Engineer: The target is the Stage 0 sporulation protein A homolog from a Lachnospiraceae bacterium.

Target sequence: MKRILIIDDSPFIYKEVAATLEGLDYEVIGHAKSGEEGIAMVQELQPDIITLDIVMPGIDGIETAQKLIEIAPNTKIVMLSSLCDHDTVSEVESLGLKYLVSKPIEKEVLIETLEKVCKE

Starting nanobody, numbered sequentially: QVQLQESGGGLVQAGGSLRLSCAASGSIGRLIWMGWYRQAPGKEREQVAGIKSDGSTNYADSVKGRFTISRDNDTVYLQMNSLKPEDTAVYYCAAVYYPGYILVIDGSYWGQGTQVTVSS

In silico complex, binder last:
């Protein structure tokens, strides 16, 4: 059972991810509504996987990911974005991250992404 | 493994119109986003317009109301009306695809660029 923390300011994404993962070998253990809250919750909850939205108020998902890589280097990060243009892809790649899922989330894509992340 | 080929650039008088096309070919995966960037001499490359796989579009403020992006499968078009000398630039097509079963960030591609020159 892999433990997932969702970092996203929208309740819609939380519900969508939780519904997609229902009945699978994943447990959503928390939902942070900002990058700052997410950083604190990672330290408390020590998730296996983070799903991280890029566009958030306060520190954005890119800045959040930079911090998470530093403080939780063994935690896997899957970026989510409604903005998956070339610039966004390049920015995620510059962090050394491999996984970006476009919103709206397709169930098959999210499940495949999580399977690949767990194998690495 | 995806090649992008732009066409439709050239020289036009201020107030005129041009239509750019960009065709994607090769081992095409699942389309996420296609769009246009431009780079004027001495300036940074900027996103002009984009279109997501679901058909939603975005535009730079400087071109709203004058430029229209559209897509037909793996070909993207940029209709440029009411052209100004400030629109003079090399225009680049860009695309983001999911490559097959591997969700890796290296699914983004550039064209070679096409020159647009707007004379006063």
């Amino acid at each position: 059972m892999k433990r997932i923390l969702i970092i996203d300011d929208s309740p819609f994404i939380y519900k969508e991810v939780a519904a997609t993962l229902e009945g699978l070998d994943y447990e959503v253990i928390g939902h942070a509504k900002s990058g700052e809250e997410g950083i604190a919750m990672v330290q408390e909850l020590q998730p296996d996987i983070i799903t991280l939205d890029i566009v958030m108020p306060g520190i954005d998902g890119i800045e959040t990911a930079q911090k998470l890589i530093e403080i939780a280097p063994n935690t896997k990060i899957v970026m989510l974005s409604s903005l998956c243009d070339h610039d966004t892809v390049s920015e995620v790649e510059s962090l050394g991250l491999k996984y970006l899922v476009s919103k709206p989330i397709e169930k098959e894509v999210l499940i495949e992404t999580l399977e690949k992340v767990c194998k690495e | 493994q995806v090649q992008l080929q732009e066409s439709g650039g050239g020289l036009v008088q201020a107030g005129g119109s041009l239509r750019l096309s960009c065709a994607a070919s090769g081992s095409i995966g699942r389309l996420i986003w296609m769009g246009w960037y431009r780079q004027a001499p001495g300036k940074e490359r900027e996103q002009v317009a984009g279109i997501k796989s679901d058909g939603s579009t975005n535009y730079a403020d400087s071109v709203k109301g004058r430029f229209t992006i559209s897509r037909d499968n793996d070909t993207v078009y940029l209709q440029m009306n009411s052209l100004k000398p400030e629109d003079t630039a090399v225009y680049y097509c860009a695309a983001v695809y999911y490559p097959g079963y591997i969700l890796v960030i290296d699914g983004s591609y550039w064209g070679q660029g096409t020159q647009v020159t707007v004379s006063s």

Analyst: All the structures and binding effects here are predicted by computation, and none is measured.

Engineer: The first round is Tyr98→Glu, in the binder's CDR3. What happens?

Analyst: Predicted affinity decreases. Tyr98 hydrogen-bonds to the backbone of target Ser102 and rests against target Val109, while the glutamate variant cannot be placed reliably on the target. A charged side chain is probably a poor substitute for an aromatic ring beside that valine.

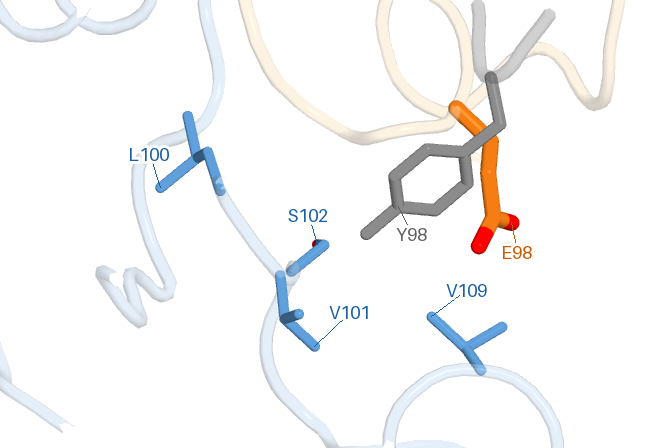
Tyr98→Glu overlaid on the parent pose, with the old side chain in gray, the new one in orange, and target Leu100, Val101, Ser102 and Val109 in blue. These views use one predicted model apiece and draw its polar contacts as dashes; the text follows the consensus of the predictions, so the two can differ.

Engineer: What about Trp33→Phe, in CDR1?

Analyst: That mutation is computed to be unfavorable. The tryptophan lies against Asp85 in a target loop. With phenylalanine the binding arrangement is uncertain, so it is only an inference that the smaller ring covers this loop less well.

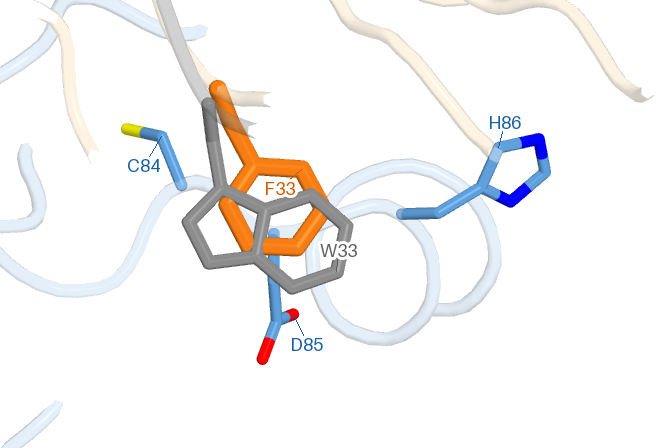
Trp33→Phe, with target Cys84, Asp85 and His86.

Engineer: And Trp33→Asp at the same position?

Analyst: Predicted affinity decreases, and no dependable model of the complex emerges. Aspartate gives up the broad ring and would bring a negative charge close to target Asp85, which may repel it.

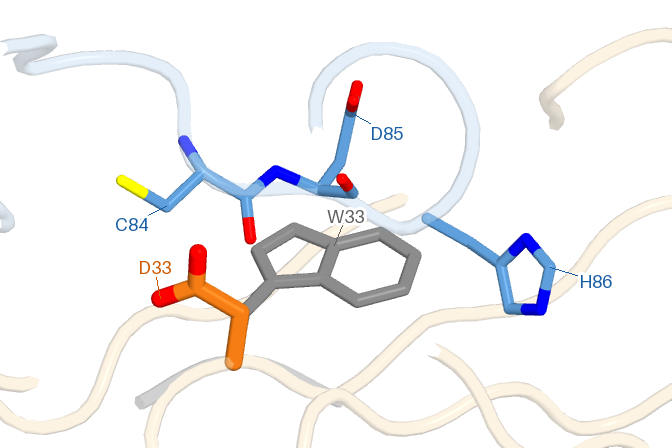
Trp33→Asp overlaid on the parent pose, beside target Cys84, Asp85 and His86.

Engineer: How does Val96→Asn fare in CDR3?

Analyst: It is computed to be unfavorable. Val96 touches target Asp85 and the helix residue Val89. The variant's contacts are unclear, but a polar amide would plausibly pay a price for shedding water next to the target's valine.

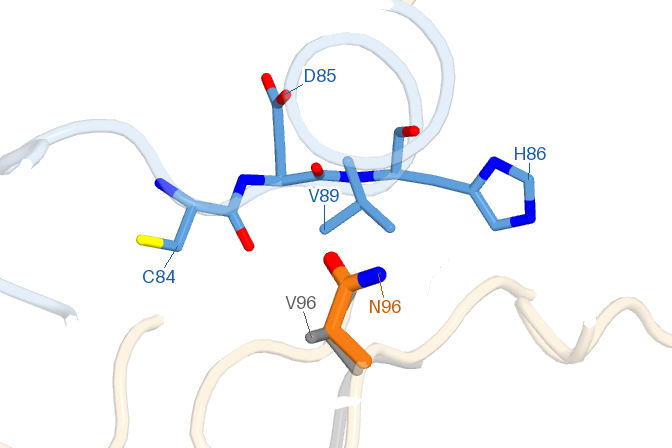
Val96→Asn overlaid on the parent pose, with target Cys84, Asp85, His86 and Val89.

Engineer: Back in CDR1, what does Trp33→Arg do?

Analyst: It decreases predicted affinity. Arginine could in principle pair with target Asp85, which the tryptophan touches, but there is no trustworthy structure to support that. Taken with the phenylalanine and aspartate results, this suggests that the size and shape of tryptophan matter more here than charge.

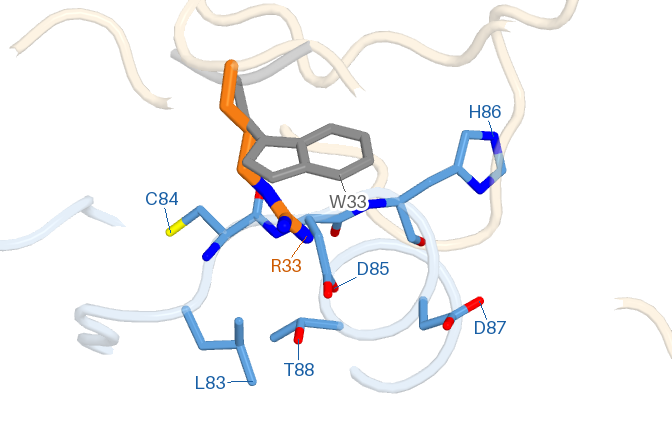
Trp33→Arg overlaid on the parent pose, along target Leu83 through Thr88.

Engineer: The next round is Ser108→Trp, in CDR3.

Analyst: The change is computed to be unfavorable. Ser108 sits against target His86 and hydrogen-bonds to it. Tryptophan removes the hydroxyl and may be too bulky for the space, though its placement is too uncertain to show a clash.

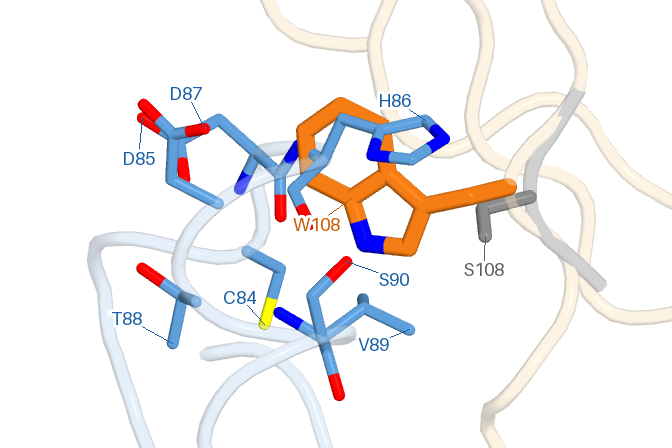
Ser108→Trp overlaid on the parent pose, along target Cys84 through Ser90.

Engineer: What is the result of Lys52→Tyr, in CDR2?

Analyst: Predicted affinity decreases, so the starting design is still the parent sequence. Lys52 donates a hydrogen bond to the backbone of target Ser82. The variant has no well-defined binding geometry, and a rigid ring may be unable to reach that loop as the flexible lysine does.

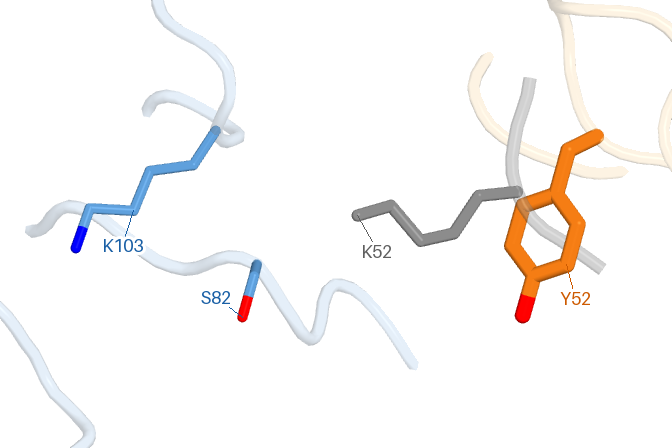
Lys52→Tyr, with target Ser82 and Lys103.

Engineer: And Ser108→Leu, in CDR3?

Analyst: Predicted affinity increases, and Leu108 enters the parent sequence. The serine's hydrogen bond to target His86 goes, but leucine stays against that histidine and extends to Val89 and Ser90 on the same helix. Binder Ile32 and Lys52 also gain contact with target Cys84. A medium-sized hydrophobic side chain seems to fit this helix face better than either serine or tryptophan.

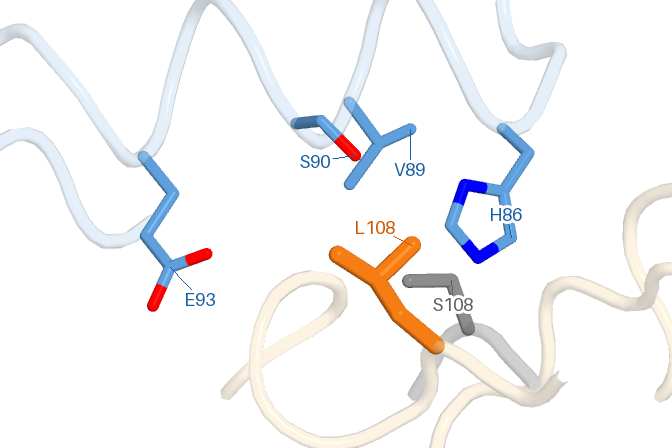
Ser108→Leu, with target His86, Val89, Ser90 and Glu93.

Engineer: In the same loop, how does Leu103→Gly compare?

Analyst: It is computed to be strongly favorable and is carried forward. Leucine leans on target Lys98 and Tyr99. Glycine instead uses its backbone, hydrogen-bonding to the backbone of Leu100 in a target strand and to Thr113 in a target helix.

Nearby, binder Tyr101 meets target Glu108. Binder Ile105 recovers its contact with target Val92 and its backbone bond to target Lys98, as seen in the starting design, while binder Val104 leaves target Val89. Removing the side chain probably lets the loop bend and settle close against the strand.

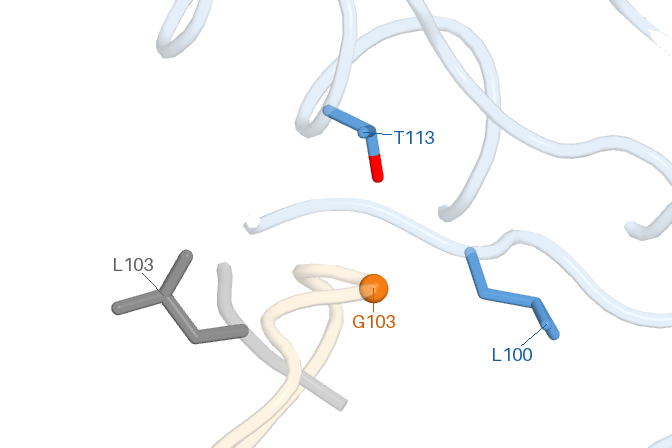
Leu103→Gly, with the earlier binder overlaid on the new pose beside target Leu100 and Thr113.

Engineer: What about its neighbor, Val104→Pro?

Analyst: Predicted affinity decreases. Proline touches target Tyr99 just as valine does, and binder Ile102 gains contact with target Thr113. However, binder Gly103 loses its hydrogen bonds to target Leu100 and Thr113. Proline's ring restricts the backbone, which likely pulls the adjacent glycine out of position.

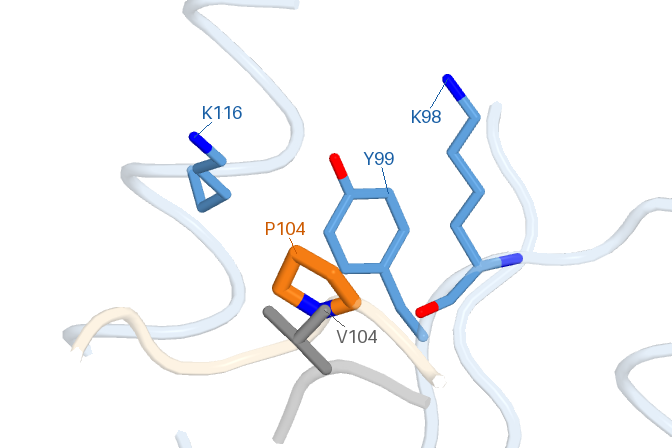
Val104→Pro, with target Lys98, Tyr99 and Lys116.

Engineer: How does Gly103→Tyr come out?

Analyst: There is a large decrease in predicted affinity. The tyrosine lies against target Tyr99 and Lys116, but the glycine's backbone bonds are gone. Binder Val104 picks up contacts with target Val89 and Lys98, including a backbone bond to the lysine. Against that, binder Tyr98 loses its bond to target Leu100, binder Tyr101 leaves target Glu108, and binder Ile105 leaves target Val89. The loop appears to shift to make room for the ring.

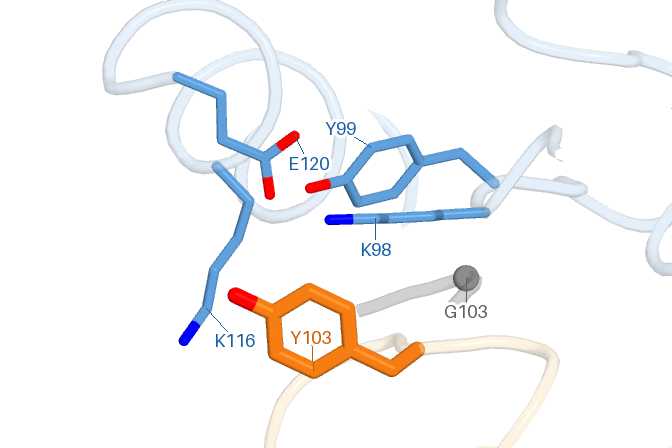
Gly103→Tyr, with the earlier binder overlaid on the new pose near target Lys98, Tyr99, Lys116 and Glu120.

Engineer: Returning to CDR2, what does Lys52→Gln do?

Analyst: Predicted affinity is about unchanged, and the parent sequence keeps lysine. Lys52 now hydrogen-bonds to the backbones of target Ser82 and Lys103 and touches Cys84. Glutamine bonds to the backbones of target Ser82 and Cys84 and touches Leu83. Elsewhere, binder Ile102 loses contact with target Lys116, as does binder Ile105 with target Tyr99. A flexible hydrogen-bond donor seems sufficient at position 52, even without a positive charge.

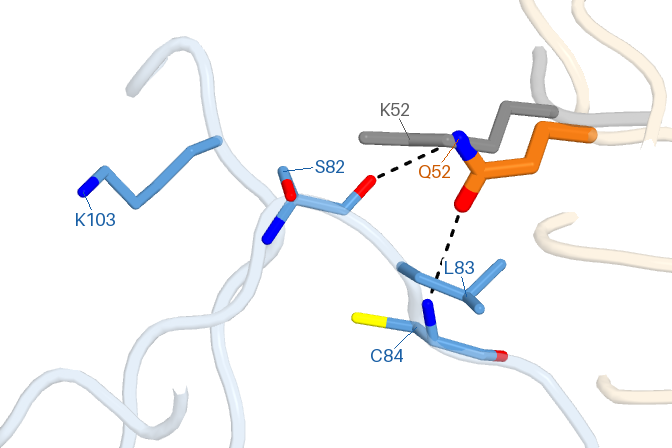
Lys52→Gln, with target Ser82, Leu83, Cys84 and Lys103.

Engineer: And Lys52→Glu?

Analyst: That one is computed to be unfavorable. Glutamate only grazes the target loop from Ser82 to Asp85, with none of the lysine's hydrogen bonds, and binder Tyr101 loses contact with target Glu108. Glutamate is shaped much like glutamine but cannot donate to backbone carbonyls, which probably explains the difference.

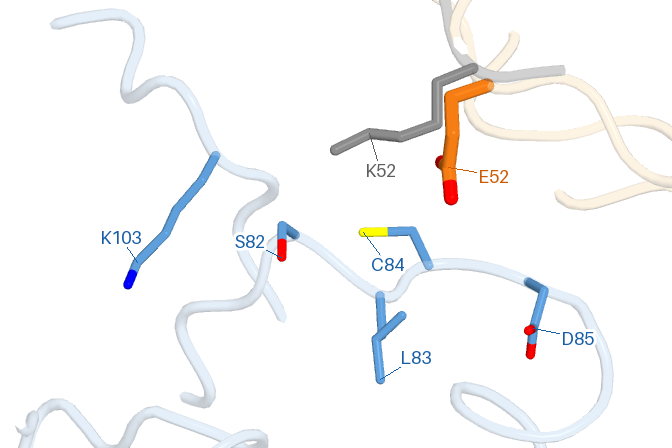
Lys52→Glu, with target Ser82 through Asp85 and Lys103.

Engineer: The next round is Gly103→Pro, in CDR3.

Analyst: Predicted affinity decreases. Proline contacts target Lys98 in place of the glycine's bonds to target Leu100 and Thr113. Binder Tyr101 moves from target Glu108 to Glu112, and binder Ile105 comes away from target Leu100. Proline has no backbone NH and little freedom to turn, so it likely cannot reproduce the glycine's geometry.

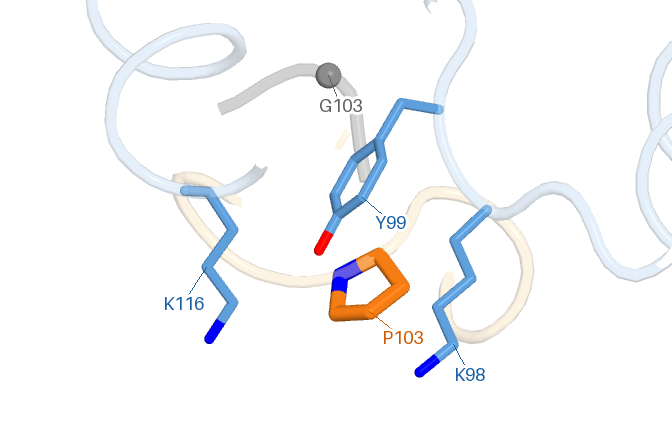
Gly103→Pro, with the earlier binder overlaid on the new pose near target Lys98, Tyr99 and Lys116.

Engineer: What happens with Tyr98→Lys, also in CDR3?

Analyst: It is computed to be strongly unfavorable. In the parent sequence, Tyr98 hydrogen-bonds to the backbones of target Leu100 and Ser102 and lies against Val109. The lysine variant cannot be positioned with any certainty. Since both charges fare poorly here, the site probably prefers the tyrosine's ring and hydroxyl.

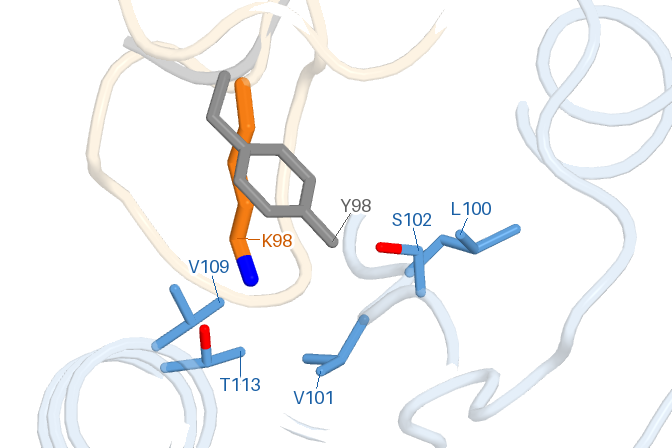
Tyr98→Lys overlaid on the parent pose, with target Leu100, Val101, Ser102, Val109 and Thr113.

Engineer: How about Ile102→Asp, further along that loop?

Analyst: Predicted affinity increases, and the parent sequence takes on Asp102. Isoleucine rests against Glu112 and Lys116 on a target helix. Aspartate keeps those contacts and adds a salt bridge to Lys116. Binder Arg30 loses its salt bridge to target Glu106, but the new charge pair appears to outweigh that loss.

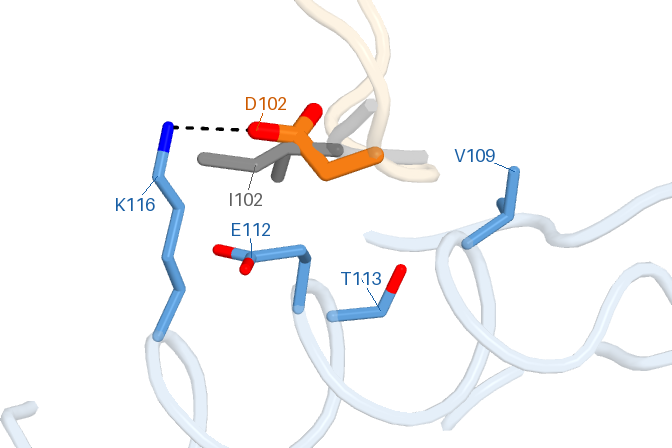
Ile102→Asp, with target Val109, Glu112, Thr113 and Lys116.

Engineer: What does Leu108→Ser do, restoring the starting residue in this background?

Analyst: The reversion is computed to be unfavorable, so leucine stays. Serine regains its hydrogen bond to target His86 but gives up Val89 and Ser90. Binder Val96 and Tyr109 also lose their interactions with target His86, and binder Ile105 leaves target Tyr99.

There are gains too: binder Tyr98 bonds to the backbone of target Ser102, the backbone of binder Gly107 bonds to target Glu93, and binder Val104 touches target Lys116. Covering the helix with leucine seems to be worth more than these additions.

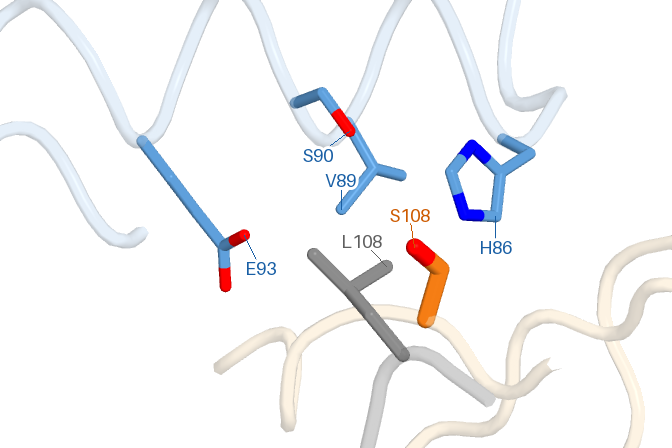
Leu108→Ser, with target His86, Val89, Ser90 and Glu93.

Engineer: And Gly103→Arg?

Analyst: Predicted affinity decreases sharply. Arginine lies against target Lys98, and the glycine's backbone bonds disappear. Binder Asp102 also loses target Glu112 and Lys116, salt bridge included. Binder Arg30 pairs with target Glu106 again and binder Tyr98 regains target Ser102 and Val109, but these do not compensate. Leucine, tyrosine, proline and arginine all fall short of glycine, suggesting that this loop shape depends on having no side chain here.

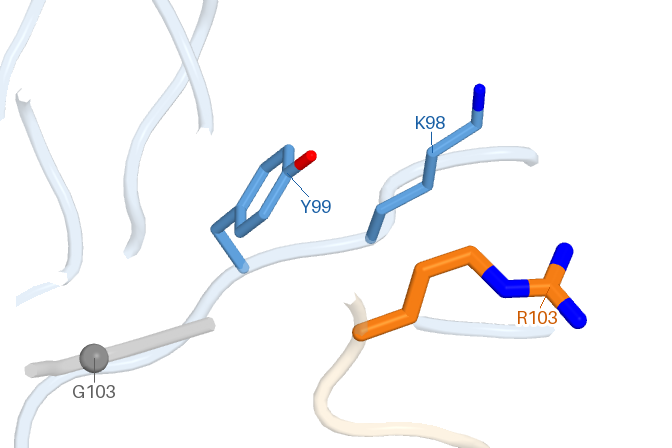
Gly103→Arg, with the earlier binder overlaid on the new pose beside target Lys98 and Tyr99.

Engineer: What is the outcome of Tyr98→Leu?

Analyst: The mutation is computed to be strongly unfavorable. In this parent sequence, Tyr98 hydrogen-bonds to the backbone of target Leu100, a residue that leucine scarcely reaches. Hydrophobic character alone is apparently not enough, and the tyrosine's length and hydroxyl probably both matter.

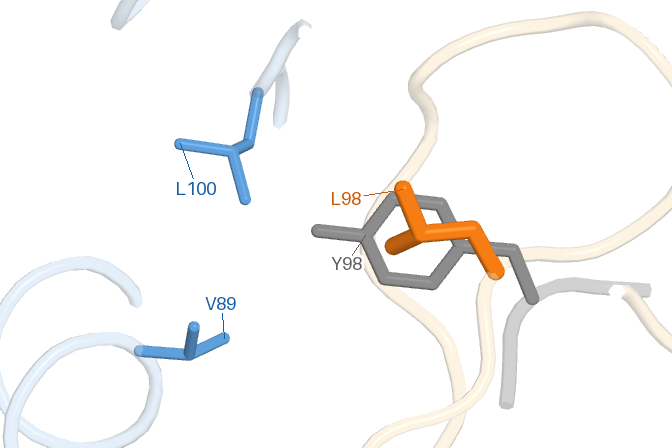
Tyr98→Leu, with target Val89 and Leu100.

Engineer: Which design is best overall?

Analyst: It is the one carrying Ser108→Leu, Leu103→Gly and Ile102→Asp, all in CDR3. Its predicted affinity is far above that of the starting design, and its interface is modelled with confidence.

Final sequence: QVQLQESGGGLVQAGGSLRLSCAASGSIGRLIWMGWYRQAPGKEREQVAGIKSDGSTNYADSVKGRFTISRDNDTVYLQMNSLKPEDTAVYYCAAVYYPGYDGVIDGLYWGQGTQVTVSS

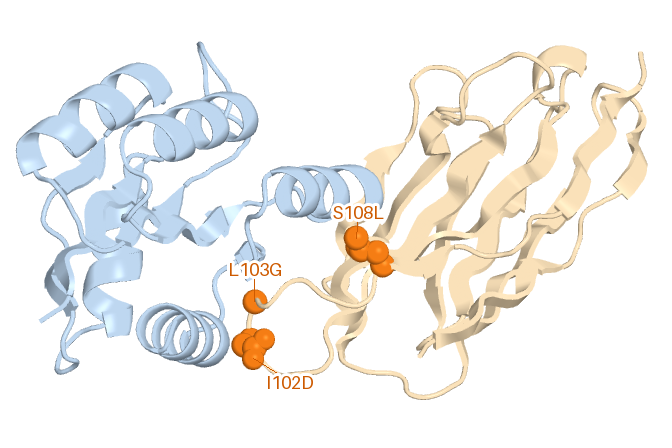
The whole final complex, with the target in pale blue, the binder in pale orange, and the side chains that differ from the start as orange spheres.

Engineer: So what does this target want from a binder?

Analyst: The predictions favor a CDR3 whose backbone lies directly against the target strand from Lys98 to Leu100. Glycine at binder position 103 gives the largest gain, pairing with target Leu100, while binder Ile105 pairs with target Lys98 and covers the neighboring helix. Around these, they favor tyrosine at 98 to reach the target backbone, aspartate at 102 to meet target Lys116, and a medium-sized hydrophobic residue such as leucine at 108, over target His86, Val89 and Ser90.

They also favor keeping binder Val96 against target Val89, binder Trp33 over target Cys84 to His86, and a flexible donor, lysine or glutamine, at 52. The binder's framework residues Tyr37, Gln47 and Trp110 contact the target from Asp85 to Asp87, though no mutation tests their importance.

On the binder, the predictions argue against replacing Gly103, Tyr98 or Trp33, and against proline at 104, asparagine at 96, glutamate or tyrosine at 52, and serine or tryptophan at 108. Near the target strand, they favor preserving the backbone hydrogen bonds of Gly103 over adding side-chain contacts there.